Scientist: The target is the glycosyl transferase family 28 C-terminal domain-containing protein from Alphaproteobacteria.
Target sequence: MIFASIGSMLPFDRFVRAVDEWARDNPSEEVFIQIGEGEYEPVHAPFARMLPISEYRRRLRECDLFVAHVGMGSILQGLEARAQMLLLPRDIALREHTTDHQIHTARRFQGRPGLRIVETTEALREEMTRLLREPMRVGGGDFSTKASPQLLDAVATFLKGGTPTPITKAG
Starting binder, a 63-residue minibinder and the incumbent: QFLEMDYEDFMIAFNEAVKQLFAEGASLAELRRRSRELARYASRDHPYPPPREDFEILLDALQ

Co-folded model of the target and the binder:
């Protein structure tokens, strides 16, 4: 069972179409797509624009493969759920994002166990088939992504209503 | 200066902080309010605001 998600802020029709076409070609596989505000509506896979957080977490926990954009929220939720992840970054050159944040995030997470990043929809579809047959190992290494203690303290202080202490770039 | 940190490191710290504070009894409504203020504060020195969706899904997931 595949759970695919693009978040909710920006359309990602290139992604949604690629996943829906994979579902067309793999009709015995269960696929669910969260499409946000995109214009392309899947015709082969069931979809929703938005999911309640309880349904999002359930699908993430139960899926055999989580397929998503390269958003930090999606990555951190996938890591917590110990889902194997297949990610396609939004591309500013295709006007899929206003910044190159997802490319930067992709570089930051490249090579992490249990997480595979691809750059084309062709590679996305190929890896969807492969990772269902030969799942990545999700375990060992750093399951809980750890923050620097200095940065964690500054953020927690702010969230409690305090004034954060300035943090050096090395911290 | 704390806003000059790598975006991924900031989001990792945010996720740990909200989980810790919620476990210690902070209300979700207060965490949302302070998180919006943090996003504005963090955006002060950046040409682009942090994606709101990344904050909101992490806060929603506390429930």
């Amino acid at each position: 069972m595949i759970f695919a998600s693009i978040g909710s802020m920006l359309p990602f029709d290139r992604f949604v179409r690629a996943v829906d076409e994979w579902a067309r070609d793999n009709p015995s596989e269960e696929v669910f797509i969260q499409i946000g505000e995109g214009e392309y509506e899947p015709v082969h896979a069931p979809f929703a624009r938005m999911l309640p957080i309880s349904e999002y977490r359930r699908r993430l926990r139960e899926c055999d493969l989580f397929v998503a954009h390269v958003g930090m929220g999606s990555i951190l939720q996938g890591l917590e759920a110990r889902a194997q992840m297949l990610l396609l970054p939004r591309d500013i050159a295709l006007r899929e994002h206003t910044t190159d944040h997802q490319i930067h995030t992709a570089r930051r997470f490249q090579g992490r166990p249990g997480l595979r990043i691809v750059e084309t929809t062709e590679a996305l579809r190929e890896e969807m088939t492969r990772l269902l047959r030969e799942p990545m190992r999700v375990g060992g290494g750093d399951f809980s992504t750890k923050a620097s203690p200095q940065l964690l303290d500054a953020v927690a202080t702010f969230l409690k209503g305090g004034t954060p202490t300035p943090i050096t770039k090395a911290g | 200066q704390f806003l000059e940190m790598d975006y991924e490191d900031f989001m990792i710290a945010f996720n740990e902080a909200v989980k810790q504070l919620f476990a210690e009894g902070a209300s979700l409504a207060e965490l949302r309010r302070r998180s919006r203020e943090l996003a504005r504060y963090a955006s002060r020195d950046h040409p682009y605001p942090p994606p709101r969706e990344d904050f909101e899904i992490l806060l929603d997931a506390l429930q």
Every structure and every binding outcome discussed here is a computational prediction, not a measurement. The first design combines M5L + I12Y + E16I + D54E. How does it compare with the incumbent?

Colleague: It is inferior by the score, so the incumbent stays. On helix 1, Ile12 packs against the target's Thr145, Lys146 and Ala147, while Tyr12 shifts to Phe143 and Thr145. Glu16 hydrogen-bonds to the backbone of the target's Ala147; Ile16 packs on Leu152 instead. An aliphatic side chain cannot make that hydrogen bond, which may be part of the cost. Leu5 and Glu54 largely keep the old contacts, but the four replacements aren't separated.

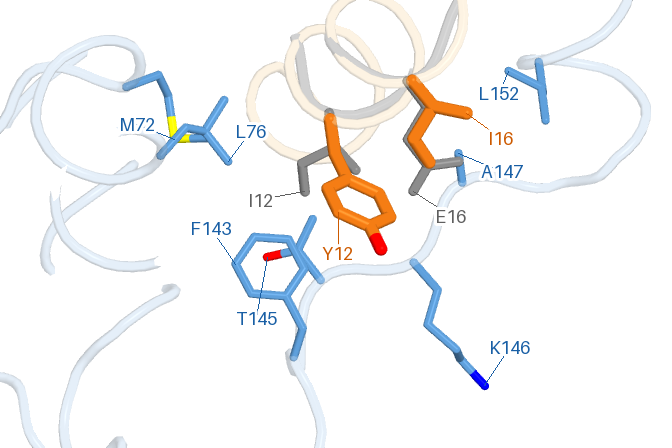
Close-up of I12Y and E16I, with the old side chains in gray, the new ones in orange and the target's Met72, Leu76, Phe143, Thr145, Lys146, Ala147 and Leu152 in blue. Here and below, any dashes link polar atoms that lie close in one sampled model; the text counts only contacts that most of the models share.

Scientist: Next is N15L + R34I + E53F + A61G, which touches all three helices. What happens?

Colleague: Computed binding goes down sharply, and the incumbent is kept. The model settles on no dependable placement for this design, so only the old contacts can be read. Arg34 hydrogen-bonds to the backbone of the target's Phe158, and Glu53 to the backbone of Ser8 and Met9. Asn15 packs on Leu76, and the backbone of the binder's Ala61 bonds to the target's Arg57. Ile34 and Phe53 have no polar side-chain group to replace those bonds, a plausible contribution, though no single replacement can be blamed.

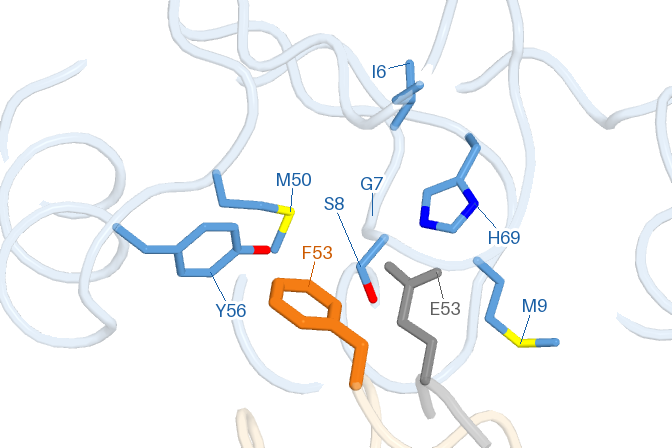
Close-up of E53F, with the target's Ile6, Gly7, Ser8, Met9, Met50, Tyr56 and His69.

Scientist: And D6N + I12H + L21W + E53S, again on the starting design?

Colleague: This one is much less likely to bind, by the model, so nothing carries forward. Once more there is no reliable pose to compare. In the incumbent, Ile12 packs on the target's Thr145 to Ala147 stretch, Leu21 on Leu159 and Lys160, and Glu53 bonds to the backbone of Ser8 and Met9; Asp6 makes only light contact. Histidine is more polar than isoleucine, so it may suit that packing position less well. The combination leaves each share unknown.

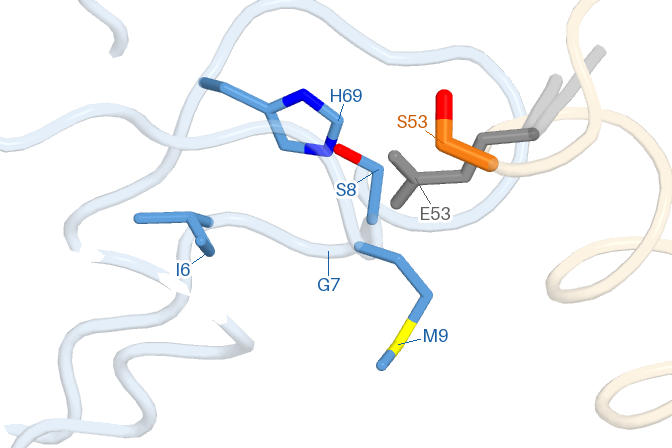
Close-up of E53S, with the target's Ile6, Gly7, Ser8, Met9 and His69.

Scientist: Take D54E alone. Residue 54 is on helix 3. Does the longer acid matter?

Colleague: Computed binding is about level, and the incumbent stays. Asp54 hydrogen-bonds to the backbone of the target's Met72 and Gly73. Glu54 keeps the bond to Gly73 and packs on Gly71. Nearby, the binder's Glu53 loses its bond to the Ser8 backbone, yet the outcome hardly moves. Both side chains carry the same negative charge, which probably explains why they're interchangeable here.

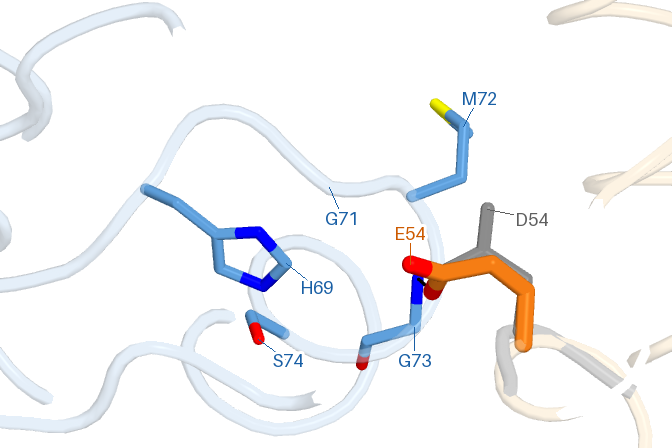
Close-up of D54E, with the target's His69, Gly71, Met72, Gly73 and Ser74.

Scientist: What about M5Q + E8R + A17P + E53I?

Colleague: It is computed to be strongly unfavorable against the incumbent, which remains in place. The model finds no trustworthy pose. Before the change, Glu8 hydrogen-bonds to the target's His104 and Thr105 and lies against Arg108. Met5 packs on Leu151, and Ala17 on Val155 and Ala156. Arg8 would put a positive charge near the target's own arginine, a likely source of repulsion. The effect of proline inside helix 1 can't be separated from it.

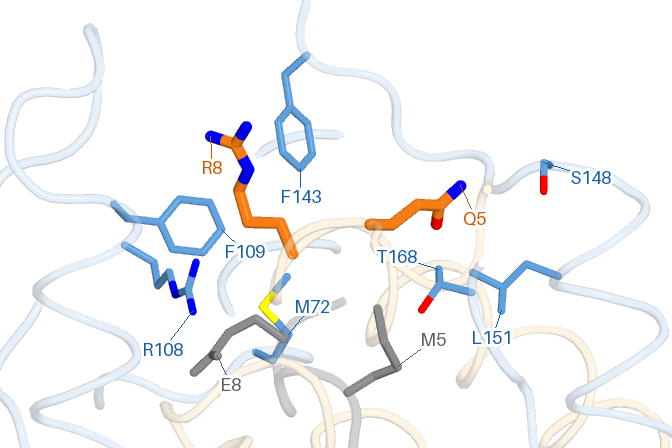
Close-up of E8R and M5Q, with the target's Met72, Arg108, Phe109, Phe143, Ser148, Leu151 and Thr168.

Scientist: Now E4K by itself, in the N-terminal loop. Does reversing that charge change anything?

Colleague: Hardly: predicted binding is essentially unchanged, and the incumbent holds. Glu4 has only a light touch on the target's Lys169, and so does Lys4. With so little contact on either side, the charge at this position probably counts for little. Elsewhere, the backbone of the binder's Tyr48 gains a bond to the target's His101, while Glu53 gives up its bond to the Ser8 backbone.

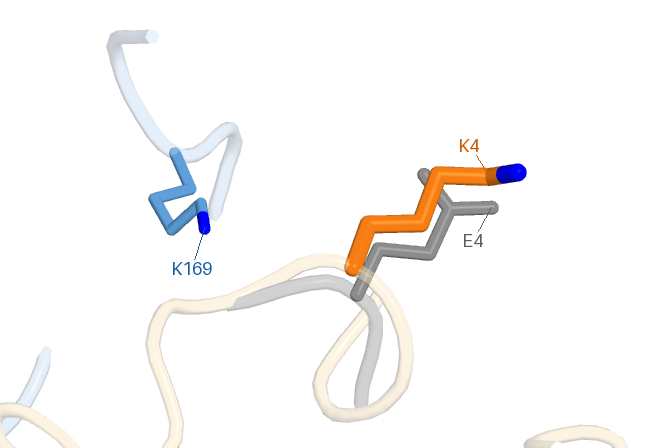
Close-up of E4K, with the target's Lys169.

Scientist: Then M11R + K19Y + E37L + L38I, spread over helices 1 and 2?

Colleague: The model predicts much weaker binding than the incumbent's, so the design is dropped. Its pose is too uncertain to interpret. In the incumbent, Met11 packs on the target's Met72, Lys19 forms a salt bridge with Glu80, and Glu37 and Leu38 sit against Phe158. Tyr19 has no positive charge to pair with Glu80, which may hurt. Arg11 also places a charge where a greasy side chain was, but the design doesn't rank these effects.

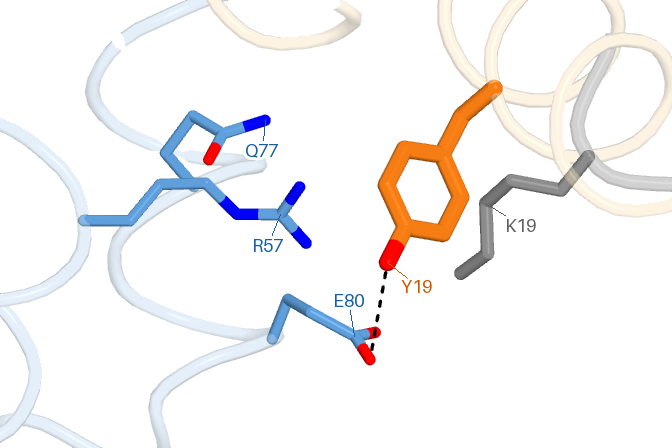
Close-up of K19Y, with the target's Arg57, Gln77 and Glu80.

Scientist: E16Q alone keeps the size and removes the charge. Is the charge needed?

Colleague: Apparently not: the design ranks level with the incumbent, which stays. Gln16 still hydrogen-bonds to the backbone of the target's Ala147 and packs there, with added packing on Lys146. The likely reading is that the polar bond matters more than the negative charge at this spot.

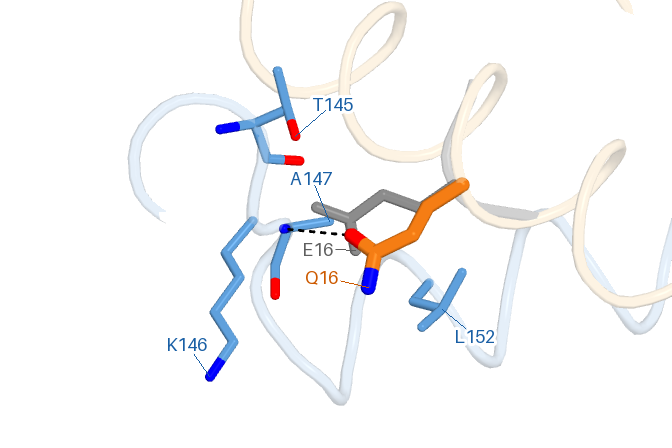
Close-up of E16Q, with the target's Thr145, Lys146, Ala147 and Leu152.

Scientist: Next, L3F + M5V + N15Y + D54E, still made from the starting design?

Colleague: This design is superior by the score and becomes the new incumbent, carrying all four replacements. Leu3 has no steady contact, whereas Phe3 packs on the target's Leu151, Ala154 and Val155. Val5 keeps Leu151 and adds Ile167. Tyr15 holds the packing on Leu76 and reaches Glu80 with a hydrogen bond. The backbones of the binder's Phe2 and Glu4 now pair with the target's Ile167. More nonpolar contact from the loop is a reasonable explanation. D54E is neutral alone on the starting design, but the other three aren't isolated.

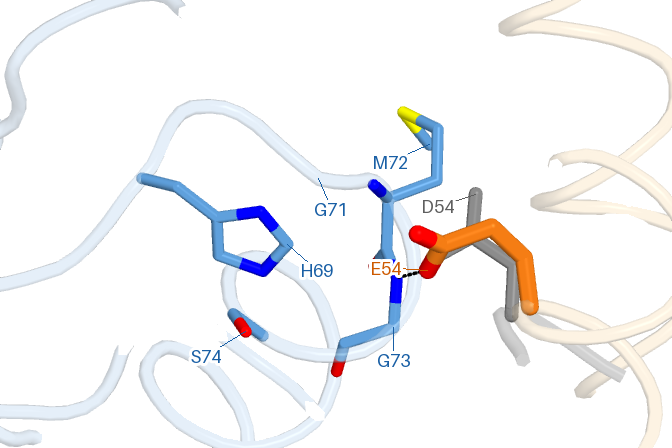
Close-up of D54E in the four-replacement design, with the target's His69, Gly71, Met72, Gly73 and Ser74.

Scientist: On that new incumbent, how does D9V + V18I + R34M + E54Y do?

Colleague: It is far less likely to bind, by the model, and the incumbent is unchanged. Asp9 makes a salt bridge with the target's Arg108; Val9 only grazes it, though the binder's Asp6 picks up a salt bridge there. Met34 loses the hydrogen bond to the Phe158 backbone, and Tyr54 loses the one to Gly73. Ile18 touches Leu159 as lightly as Val18 did. Trading three polar contacts for nonpolar or aromatic packing probably explains much of the drop, without showing which loss weighs most.

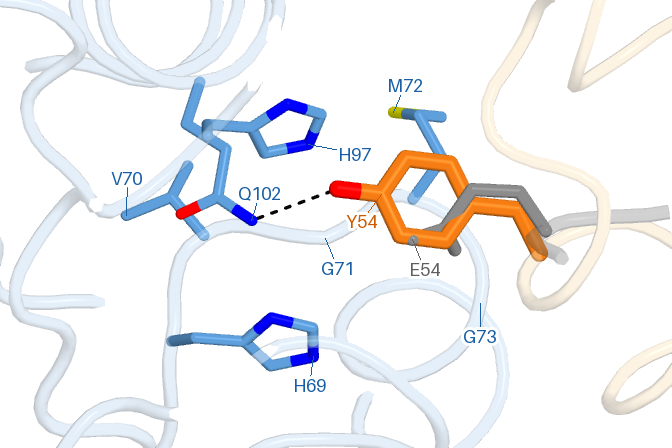
Close-up of E54Y, with the target's His69, Val70, Gly71, Met72, Gly73, His97 and Gln102.

Scientist: And D9E + L21A + H46W + D60A?

Colleague: Predicted binding is plainly weaker, so the incumbent stays. Glu9 drops the salt bridge with the target's Arg108 and packs on Leu151, while the binder's Asp6 takes up Arg108. Ala21 loses the packing that Leu21 has on Leu159 and Lys160; its smaller side chain is a likely handicap. Position 46, in a loop, has no steady contact before or after, and Ala60 still packs on the target's Ile53. The individual effects remain mixed.

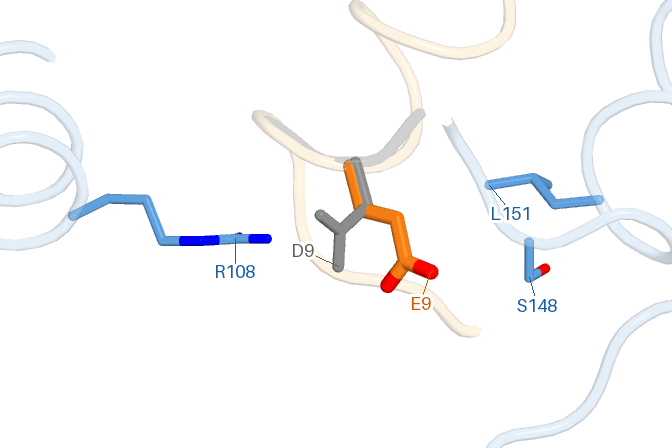
Close-up of D9E, with the target's Arg108, Ser148 and Leu151.

Scientist: What does F14R + L38F + E53N + E54K do?

Colleague: Computed binding falls a long way, and the incumbent is retained. Phe14 packs on the target's Leu159, but Arg14 merely brushes Val155. Lys54 loses the bond to the Gly73 backbone. Phe38 still packs on Phe158 and adds Val155, while Asn53 has no steady contact where Glu53 had a weak one. Putting charged Arg14 in place of an aromatic packing residue is probably unhelpful, but the replacements come as a group.

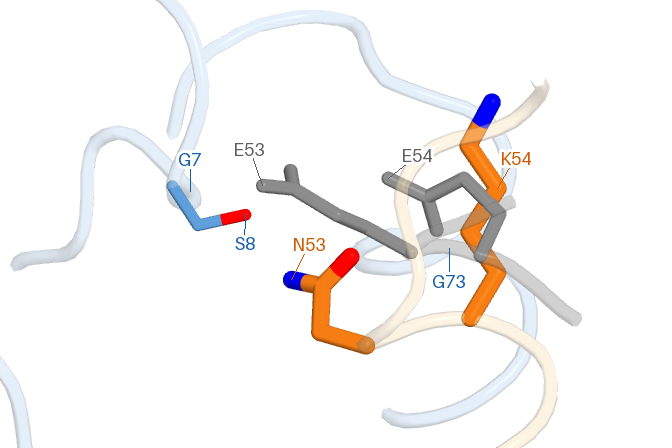
Close-up of E54K and E53N, the old binder laid onto the new pose, with the target's Gly7, Ser8 and Gly73.

Scientist: F2Y alone adds a hydroxyl in the N-terminal loop. Any effect?

Colleague: The score barely distinguishes the two, and the incumbent keeps its place. Phe2 packs on the target's Thr163 and Pro164 and pairs with Ile167 through its backbone. Tyr2 keeps Pro164 and the backbone pairing, losing only Thr163. Both residues are aromatic, which likely accounts for the tolerance.

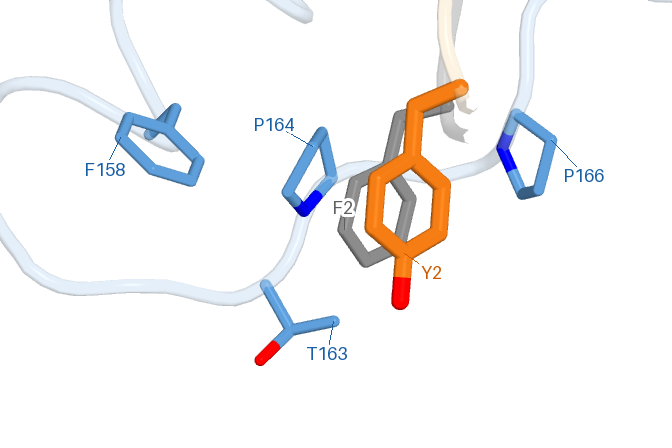
Close-up of F2Y, with the target's Phe158, Thr163, Pro164 and Pro166.

Scientist: D60R reverses a charge on helix 3. How does that fare?

Colleague: It is computed to be neither better nor worse in any clear way, so the incumbent stands. Asp60 packs on the target's Ile53; Arg60 instead hydrogen-bonds to the backbone of Leu51. One modest contact seems to replace another.

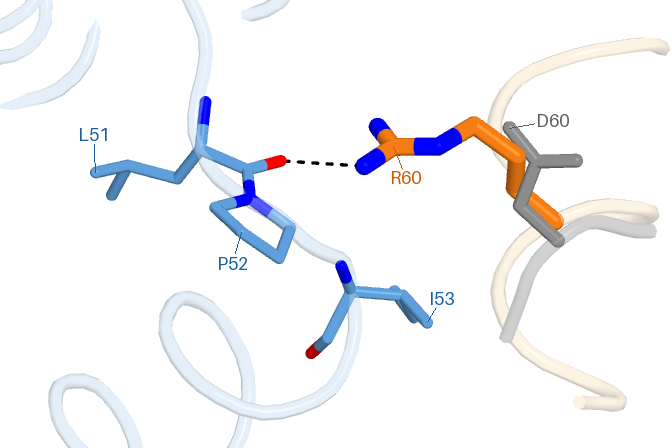
Close-up of D60R, with the target's Leu51, Pro52 and Ile53.

Scientist: F10L, on helix 1, swaps an aromatic side chain for a smaller aliphatic one. The outcome?

Colleague: Computed binding goes up, and this design becomes the incumbent with Leu10 added. The direct contact actually shrinks: Phe10 packs on the target's Val155, while Leu10 only lightly touches Leu151 and Val155. Elsewhere, Glu8 gains a hydrogen bond to the target's His101, and the binder's Pro49 packs on that histidine, though other packing is lost. These contacts don't clearly explain the gain, but as a lone replacement it does get the credit.

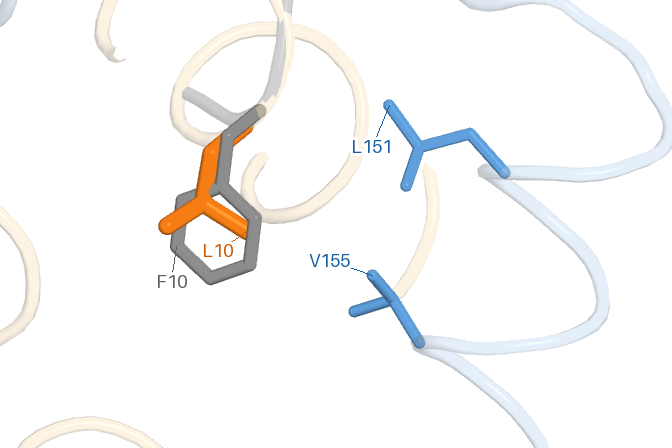
Close-up of F10L, with the target's Leu151 and Val155.

Scientist: From there, M11I + S35L + P49H + E53F?

Colleague: The design is strongly inferior by the score, and the Leu10 incumbent remains. Ile11 still packs on the target's Met72, Leu35 gains packing on the target's Leu159, and Phe53 packs on the target's Ile53 and Tyr56. His49 packs on the target's His97, where Pro49 packs on His101. Meanwhile Glu8 loses its bond to His101, and Glu16 its bond to the Ala147 backbone. The extra nonpolar packing evidently doesn't compensate, perhaps because those polar contacts are lost.

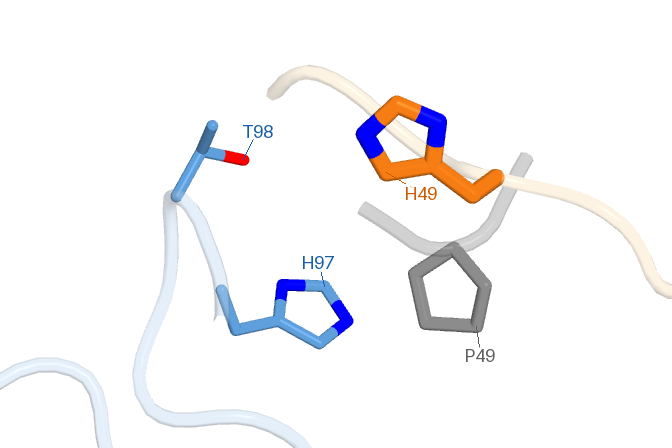
Close-up of P49H, the old binder laid onto the new pose, with the target's His97 and Thr98.

Scientist: How about E8Q + D9E + L10F + A13L, all on helix 1?

Colleague: Binding is predicted to weaken greatly, so none of it is kept. Gln8 retains a hydrogen bond to the target's Thr105 but loses those to His101, His104 and the Thr105 backbone. Losing the negative charge beside those residues may be costly. Glu9 keeps the salt bridge with Arg108. Leu13 packs more widely, over Thr145, Ala147, Leu151 and Leu152, yet the binder's Ile12 gives up Lys146 and Ala147. Phe10 also reverses the previous replacement, so the blame is shared.

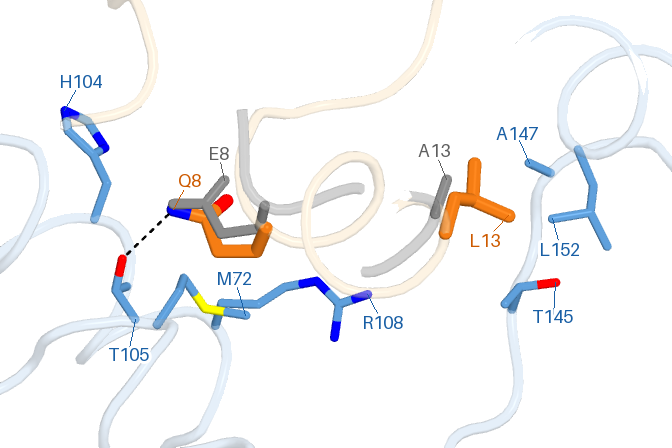
Close-up of E8Q and A13L, with the target's Met72, His104, Thr105, Arg108, Thr145, Ala147 and Leu152.

Scientist: E16Q again, this time on the current incumbent. Does the new background change the answer?

Colleague: No, the model again sees no real difference, and the incumbent stays. Gln16 keeps the hydrogen bond to the backbone of the target's Ala147, exchanging packing on Lys146 for packing on Leu152. That fits the earlier inference that a polar side chain suffices here without a charge.

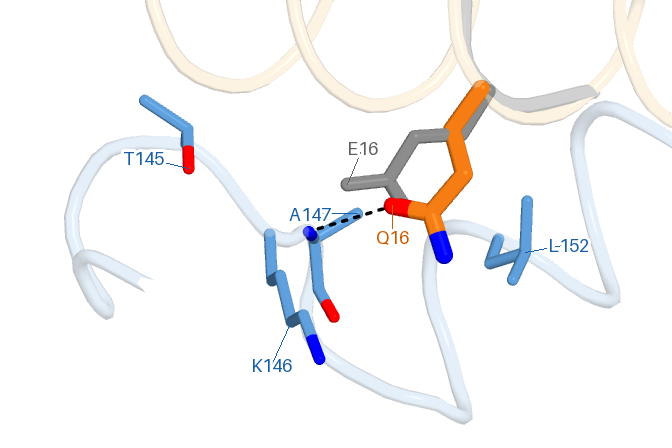
Close-up of E16Q on the later incumbent, with the target's Thr145, Lys146, Ala147 and Leu152.

Scientist: And L38M, on helix 2?

Colleague: It comes out even with the incumbent, which is retained. Leu38 packs on the target's Phe158; Met38 does too, and adds Val155 and Leu159. Both side chains are nonpolar and of similar size, so a near tie is unsurprising, even with the wider contact.

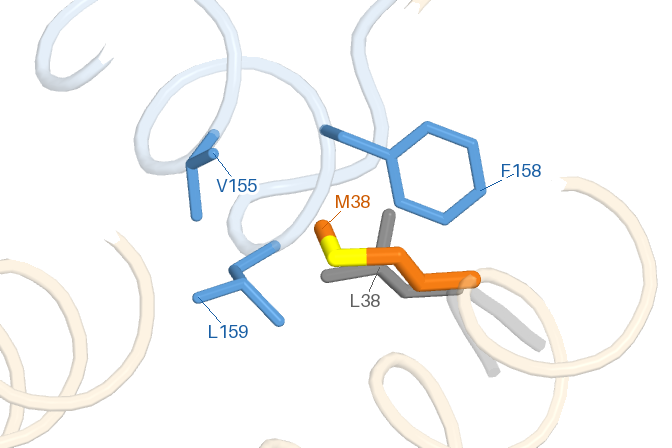
Close-up of L38M, with the target's Val155, Phe158 and Leu159.

Scientist: Which design leads at the end, and what does it carry?

Colleague: The overall best is the incumbent with L3F + M5V + F10L + N15Y + D54E relative to the start. It is predicted to bind better than the starting design, with a confident modelled interface.
Final binder: QFFEVDYEDLMIAFYEAVKQLFAEGASLAELRRRSRELARYASRDHPYPPPREEFEILLDALQ

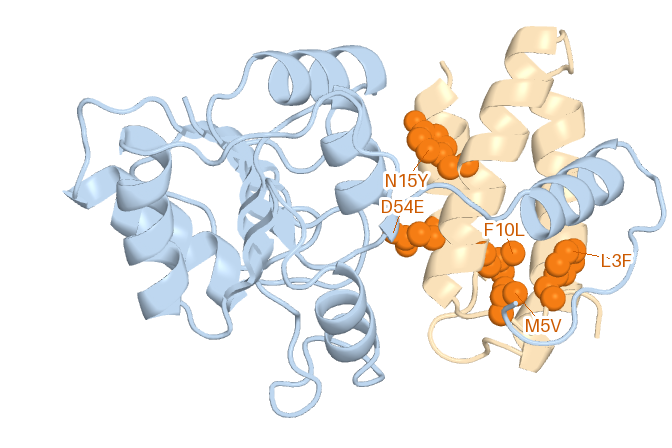
The whole final complex, with the target in pale blue, the binder in pale orange and the side chains that differ from the start as orange spheres.

Scientist: So what does this target want from a binder?

Colleague: The predictions favor a nonpolar N-terminal loop and helix 1 framed by specific polar contacts. Position 2 should be aromatic, with Phe and Tyr equivalent. Phe3 and Val5 belong to a favorable group, as does Tyr15, which reaches the target's Glu80 alongside the binder's Lys19. Leu10 is the one replacement predicted to help on its own.

Among the polar positions, Glu8 serves the target's His101, His104 and Thr105, and Asp9 pairs with Arg108. Arg34 bonds to the Phe158 backbone. Changes at these three appear only in losing groups, so keeping them is prudent rather than proven. Position 16 needs a polar side chain that reaches the Ala147 backbone, Glu or Gln; position 54 accepts either acid.

For packing, Ile12 suits the target's Thr145 to Ala147 stretch, Met11 suits Met72, and Leu or Met at 38 suits Phe158. Positions 4 and 60 tolerate a reversed charge.

What to avoid, with doubt because the edits came in groups: a positive charge at 8, 11, 14 or 54, loss of the polar side chain at 16 or 34, and proline within helix 1. Every replacement of Glu53 sits in a strongly losing group, yet its contacts weaken in the better designs, so its importance stays open. Above all, added nonpolar packing isn't predicted to pay when polar contacts are lost with it.